User: The target is a phasin domain-containing protein from Burkholderia, possibly just one domain of it: MMGFTPDQLVASSKTNTAAMLALTSQAFEGCEQVIQLNLQVARQALDDSRSYLTEALSCKSPEQAIAQQTKHLQSRAERALSYGGQLAAIASNTHVEWLKIVGSQYEYHSRSTPRF
The starting design is a 76-residue minibinder: NKERIEFIRILLENDRDELQKDLESAVDEFASGPGDEESDPFAKPMVAIMKAFVPALMKEEQKVIDEVLDELEAED

Structure prediction before any mutation:
Amino acid sequence: MMGFTPDQLVASSKTNTAAMLALTSQAFEGCEQVIQLNLQVARQALDDSRSYLTEALSCKSPEQAIAQQTKHLQSRAERALSYGGQLAAIASNTHVEWLKIVGSQYEYHSRSTPRF
Amino acid sequence: NKERIEFIRILLENDRDELQKDLESAVDEFASGPGDEESDPFAKPMVAIMKAFVPALMKEEQKVIDEVLDELEAED
Repeated sequence: MMGFTPDQLVASSKTNTAAMLALTSQAFEGCEQVIQLNLQVARQALDDSRSYLTEALSCKSPEQAIAQQTKHLQSRAERALSYGGQLAAIASNTHVEWLKIVGSQYEYHSRSTPRF
Repeated sequence: NKERIEFIRILLENDRDELQKDLESAVDEFASGPGDEESDPFAKPMVAIMKAFVPALMKEEQKVIDEVLDELEAED
């Protein structure tokens, strides 16, 4: 701070504010993507439950019911793996964008810091 | 009829338990995986959202189970 002109202090403050707004916007976008994914997963999981129940009520033998449950549980496991993969993708993309903002902010200040 | 209701209950409770286990495994893998919570201020809110999701979904799953079992018992 000591040795800066008022114009240089205002310019540095505006740059820091812009970076904070970008980081905040990226955080909201990531959280929104996770929430939207969770809603899709919840709807599918509940629809799968109702479909499974309908099939289970129609089974005429324990062997048929067990085979239907095995297939249903395999489908749930596959969806859970897909959910995990989509979570990882959102987190990775959000983390990369955060690093880009922080990295560009660091480079700007190291190059743009004036000497008096 | 009671035997059928009990058999259906066992199937639904097994399905509920497996769904919960599958989802918790996905969330735990993410929560313990890559990502530096100390240097990434977004990581904490995202993990919190994911950890709250599974209990909320299991509550809705239980409502589906309860509704069906209540209907079957009412027919008995």
Where does it sit?

Model: Its two helices and connecting loop lie along the target's helices, on a largely hydrophobic surface that includes polar residues such as Gln69, His72 and Arg76. All structures and binding changes here are computed from modelled interfaces, not measured.

User: Is complex formation favoured or disfavoured by E37L?

Model: Favoured, in the prediction. In the binder's loop, Glu37 has no steady target contact, while leucine just grazes the target's Ala91. Nearby, binder Asp40 and Ala43 gain packing on target Trp98, and binder Phe42 on target Met20. Removing a charge may help the loop settle against this hydrophobic patch. This variant becomes the running best.

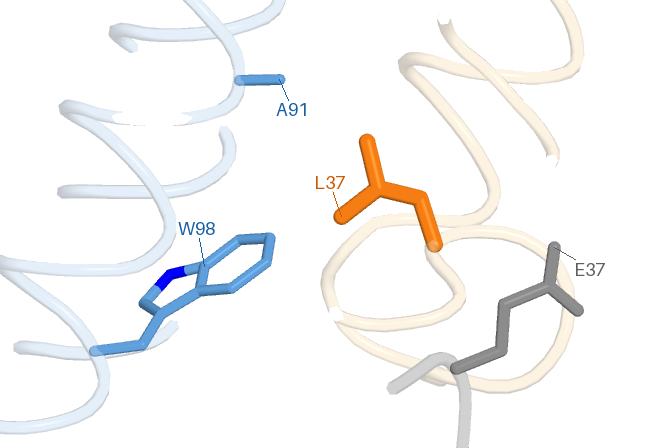
E37L beside target Ala91 and Trp98, with the old side chain gray, the new one orange and target residues blue. Each close-up shows one of several predicted models, with close polar atoms joined by dashes; some don't hold up in repeat predictions, and the text doesn't count them.

User: Does L19Y impair binding?

Model: Yes, predicted binding is impaired. Leu19, in the binder's first helix, packs against target Ala45 and Arg76. Tyrosine keeps only Arg76, and binder Asn14 loses its hydrogen bond to target Gln69. The ring may be too bulky here, so leucine stays.

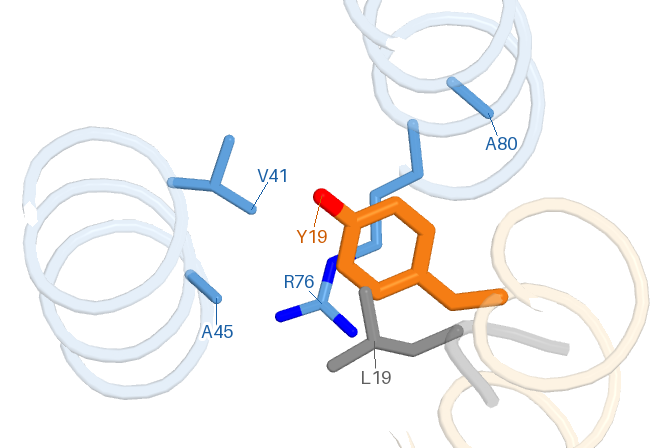
L19Y with target Val41, Ala45, Arg76 and Ala80.

User: How does L12N alter the way the binder recognises the target?

Model: Predicted recognition worsens sharply. Leu12, in the first helix, rests against target Tyr52 and Leu53, whereas the asparagine variant has no reliable placement. A small polar amide is probably a poor partner for these hydrophobic neighbours.

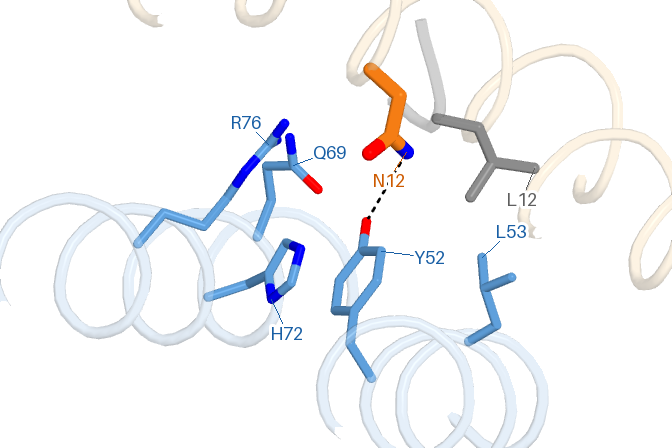
L12N with target residues including Tyr52 and Leu53.

User: Is the complex favoured or disfavoured by L72W?

Model: Strongly disfavoured, the model predicts. Near the end of the second helix, both leucine and tryptophan contact the target's Leu57. Elsewhere, some packing is gained, but the bond from binder Asn14 to target Gln69 goes, as does binder Glu60's contact with target Leu46. Accommodating the large ring may disturb the wider fit.

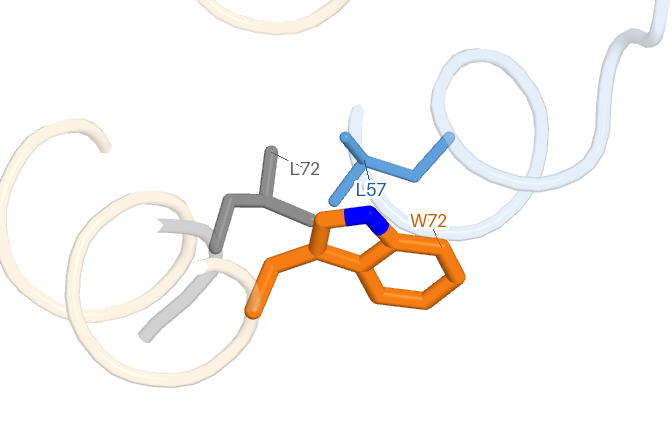
L72W by target Leu57, with the old binder overlaid on the new pose.

User: Does L23N impair binding?

Model: Yes, the expected impairment is large. The binder's Leu23, in the first helix, leans on target Tyr83, while asparagine finds no lasting contact. The binder shifts, losing hydrogen bonds from its Asn14 and Asp15 to target Gln69 and His72. This suggests that the leucine helps hold the helix in position.

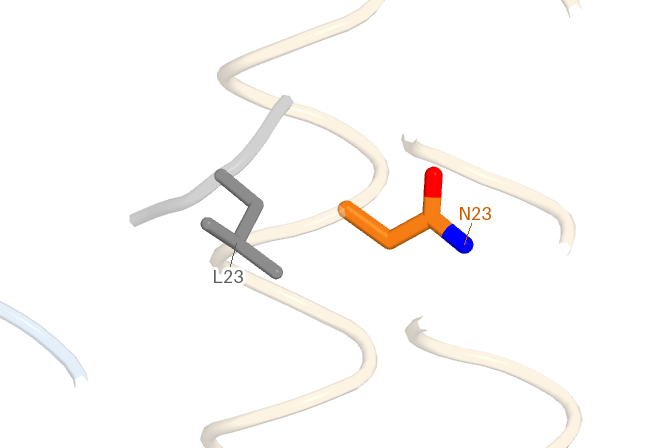
L23N, with the old binder overlaid on the new pose.

User: How does F53V alter recognition?

Model: Modelled recognition becomes much worse. Phe53, in the second helix, nestles among target Asn38, Val41, Ala42 and Tyr83. With valine, no dependable pose emerges, plausibly because it cannot fill the space the ring occupies.

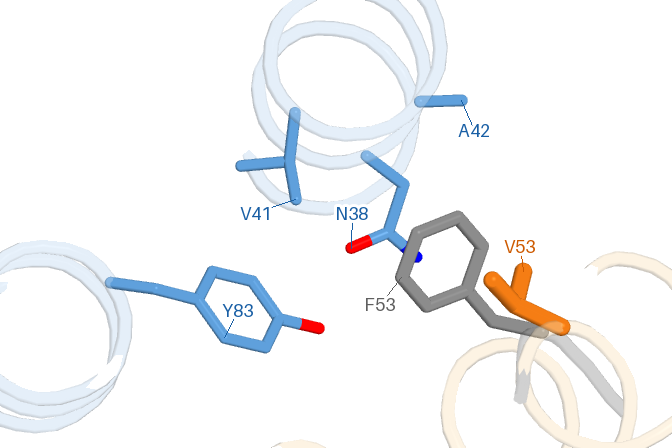
F53V overlaid on the earlier pose, with target Asn38, Val41, Ala42 and Tyr83.

User: Is complex formation favoured or disfavoured by V27A?

Model: Neither; predicted formation is about the same. Val27, in the first helix, only brushes target Tyr83, and alanine makes no steady contact. Binder Met46 trades target Val34 for Cys31. The valine seems to contribute little, and the running best still carries only E37L.

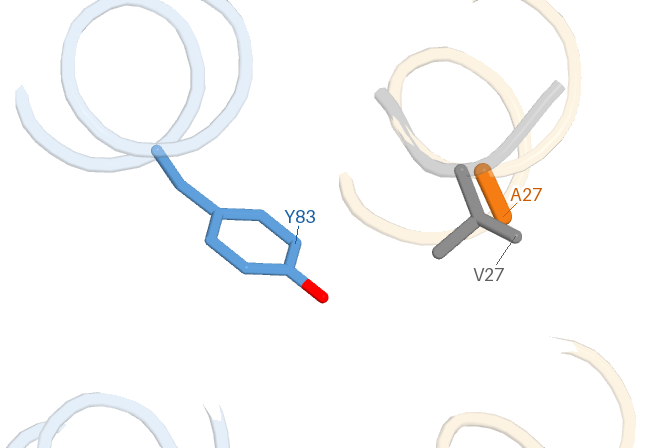
V27A beside target Tyr83.

User: Does L12F impair binding?

Model: Yes, predicted binding is greatly impaired. Phenylalanine keeps target Tyr52 but exchanges Leu53 for Ser49. The binder's Leu57 and Glu60 also lose target Leu46, and its Asn14 loses the bond to Gln69. Together with L12N, this suggests that the position needs leucine's shape as well as its hydrophobicity.

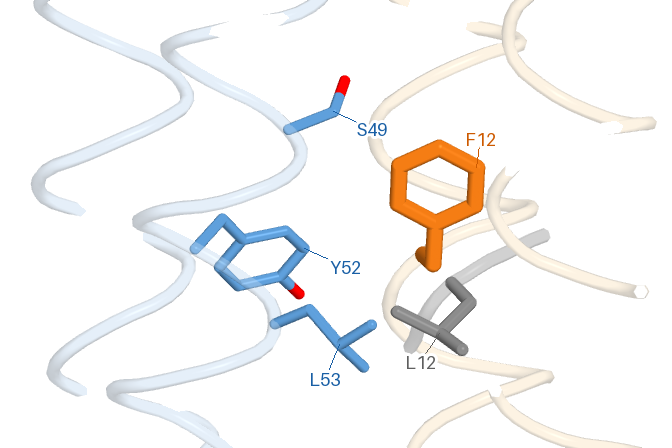
L12F with target Ser49, Tyr52 and Leu53.

User: How does E61W alter recognition?

Model: Computed recognition worsens greatly. From the second helix, Glu61 hydrogen-bonds to target Ser49 and forms a salt bridge with Arg76. The tryptophan variant cannot be placed with confidence. Lost charge pairing and added bulk could both contribute.

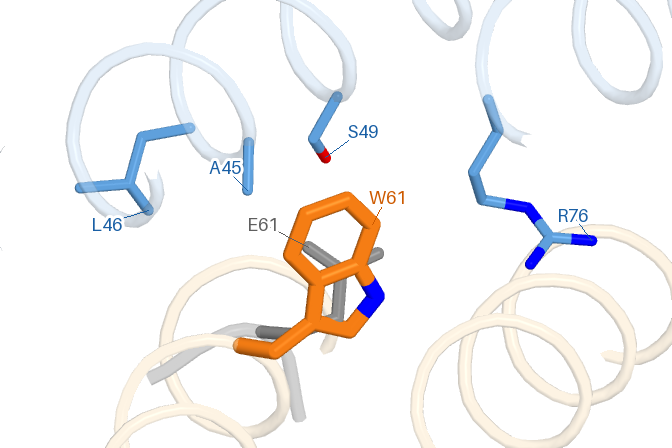
E61W with target Ala45, Leu46, Ser49 and Arg76.

User: Is the complex favoured or disfavoured by P45R?

Model: Disfavoured, according to the model. Pro45, early in the second helix, lightly touches target Cys31, and arginine packs against it more fully. However, the binder's loop contacts change: Asp40 leaves target Trp98, and Phe42 moves from target Met20 and Leu23 to Gly30, Cys31 and Thr94. Proline's rigidity may help position that loop.

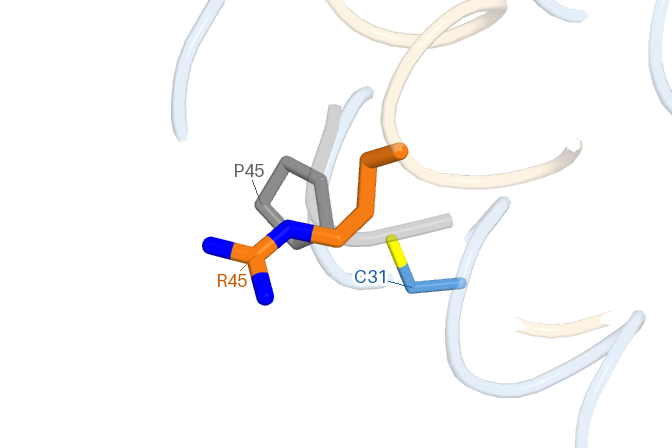
P45R beside target Cys31.

User: Does D15S impair binding?

Model: Yes, binding is predicted to weaken. Asp15, in the first helix, packs against target Tyr52, Leu73 and Arg76, hydrogen-bonds to His72 and pairs with Arg76's charge. Serine hydrogen-bonds to His72 and Arg76 but loses the packing and salt bridge. Neutral hydrogen bonds apparently do not make up the difference.

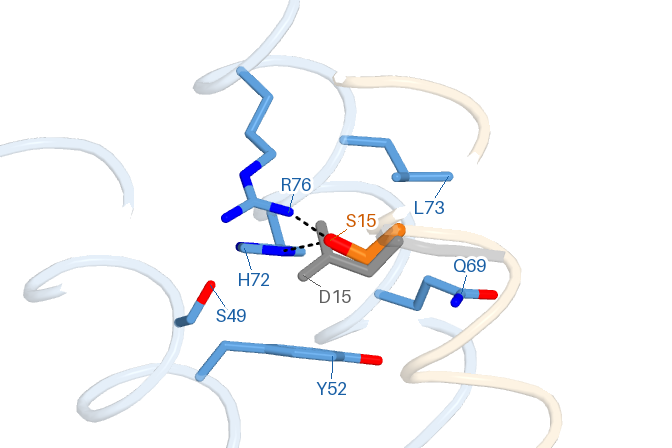
D15S with target residues including Tyr52, His72, Leu73 and Arg76.

User: How does F53I alter recognition?

Model: Predicted recognition deteriorates sharply. As with valine, the model finds no trustworthy pose. Isoleucine is larger and still hydrophobic, but its branched shape probably cannot reproduce the flat ring's fit between target Asn38 and Tyr83.

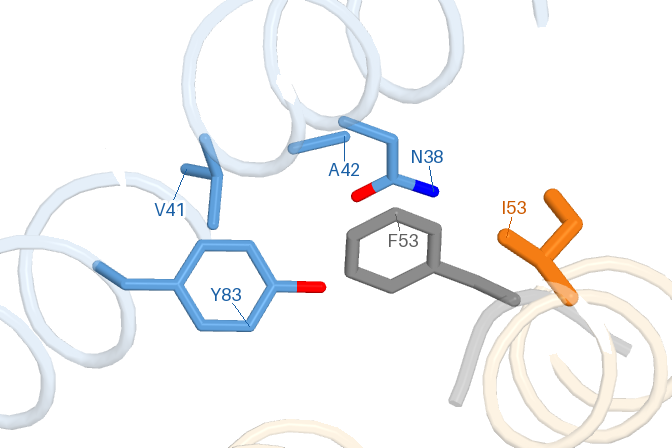
F53I overlaid on the earlier pose, with target Asn38, Val41, Ala42 and Tyr83.

User: Is complex formation favoured or disfavoured by F53Q?

Model: Heavily disfavoured in the prediction. Glutamine hydrogen-bonds to target Asn38 and the backbone of Ile35, and packs on Ile35, but gives up the ring's contacts with Val41, Ala42 and Tyr83. The binder shifts, and its Phe7 leaves target Pro62 and Ala65. All three replacements point to the aromatic ring as an anchor.

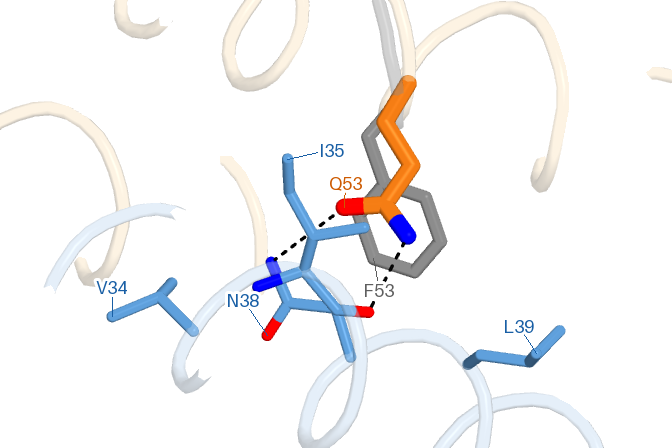
F53Q near target Val34, Ile35, Asn38 and Leu39, with the old binder overlaid on the new pose.

User: Does L11K impair binding?

Model: Yes, modelled binding suffers severely. Leu11, in the first helix, makes a backbone hydrogen bond to target Gln69, while lysine leaves the pose uncertain. Lysine has the same backbone, so that bond does not explain the result. A charge may be unwelcome near target Tyr52, Ala65 and Leu73.

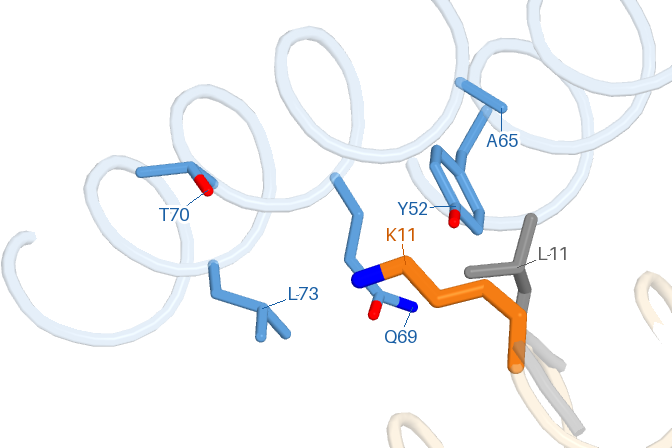
L11K overlaid on the earlier pose, with target residues including Tyr52, Ala65, Gln69 and Leu73.

User: How does V64L alter recognition?

Model: Predicted recognition improves. Val64, in the second helix, scarcely reaches target Arg50, while leucine packs against both Ser49 and Arg50. Its extra length probably closes a gap, since even polar residues offer carbon atoms to pack against. The running best becomes E37L+V64L.

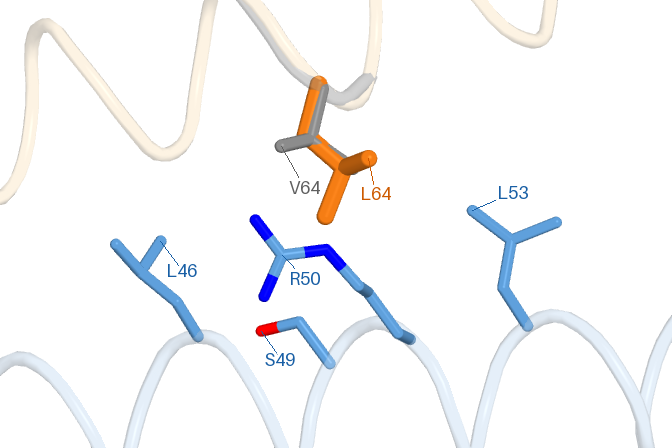
V64L with target Leu46, Ser49, Arg50 and Leu53.

User: On that background, is the complex favoured or disfavoured by L19Y?

Model: Disfavoured, the model again predicts. Tyrosine keeps target Arg76 but loses Ala45, and binder Asn14 once more loses its bond to target Gln69. The repeat supports the inference that leucine fits this space better, so it stays.

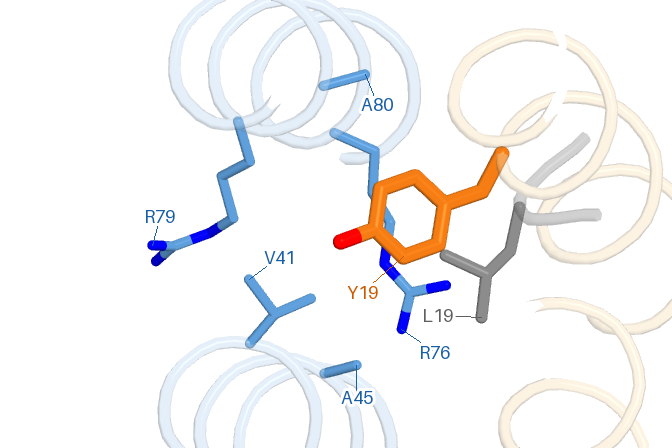
L19Y with target Val41, Ala45, Arg76, Arg79 and Ala80.

User: Which design is best overall?

Model: E37L+V64L, which is predicted to bind far better than the start and has a confidently modelled interface: NKERIEFIRILLENDRDELQKDLESAVDEFASGPGDLESDPFAKPMVAIMKAFVPALMKEEQKLIDEVLDELEAED

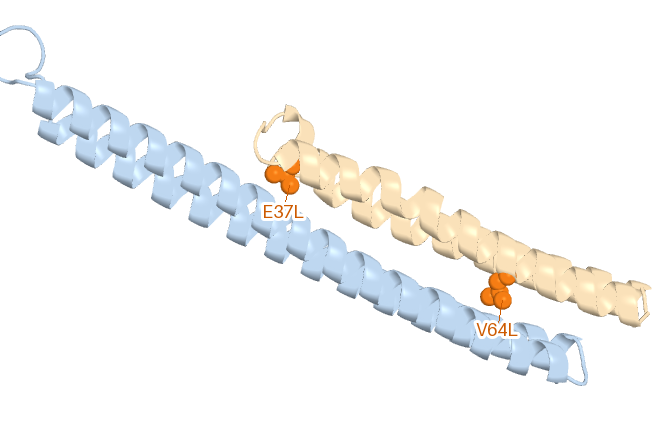
The final complex, with the target pale blue, the binder pale orange and the changed side chains as orange spheres.

User: What does this target want from a binder?

Model: The predictions favour closely fitted hydrophobic side chains along both helices. Binder position 53 calls for phenylalanine against target Val41, Ala42 and Tyr83. Leucine suits binder positions 11, 12, 19, 23 and 72, which face target Gln69, Tyr52, Ala45, Tyr83 and Leu57 respectively. Acidic side chains are favoured at binder positions 15 and 61, near target Arg76, although only Asp15 shows the salt bridge in the final model.

Where contact is loose, the predictions favour leucine at binder positions 37 and 64, prefer proline to arginine at 45, and accept valine or alanine at 27. They argue against polar or charged replacements at binder positions 11, 12, 23 and 53, smaller branched side chains at 53, and bulky rings at 12, 19, 61 and 72.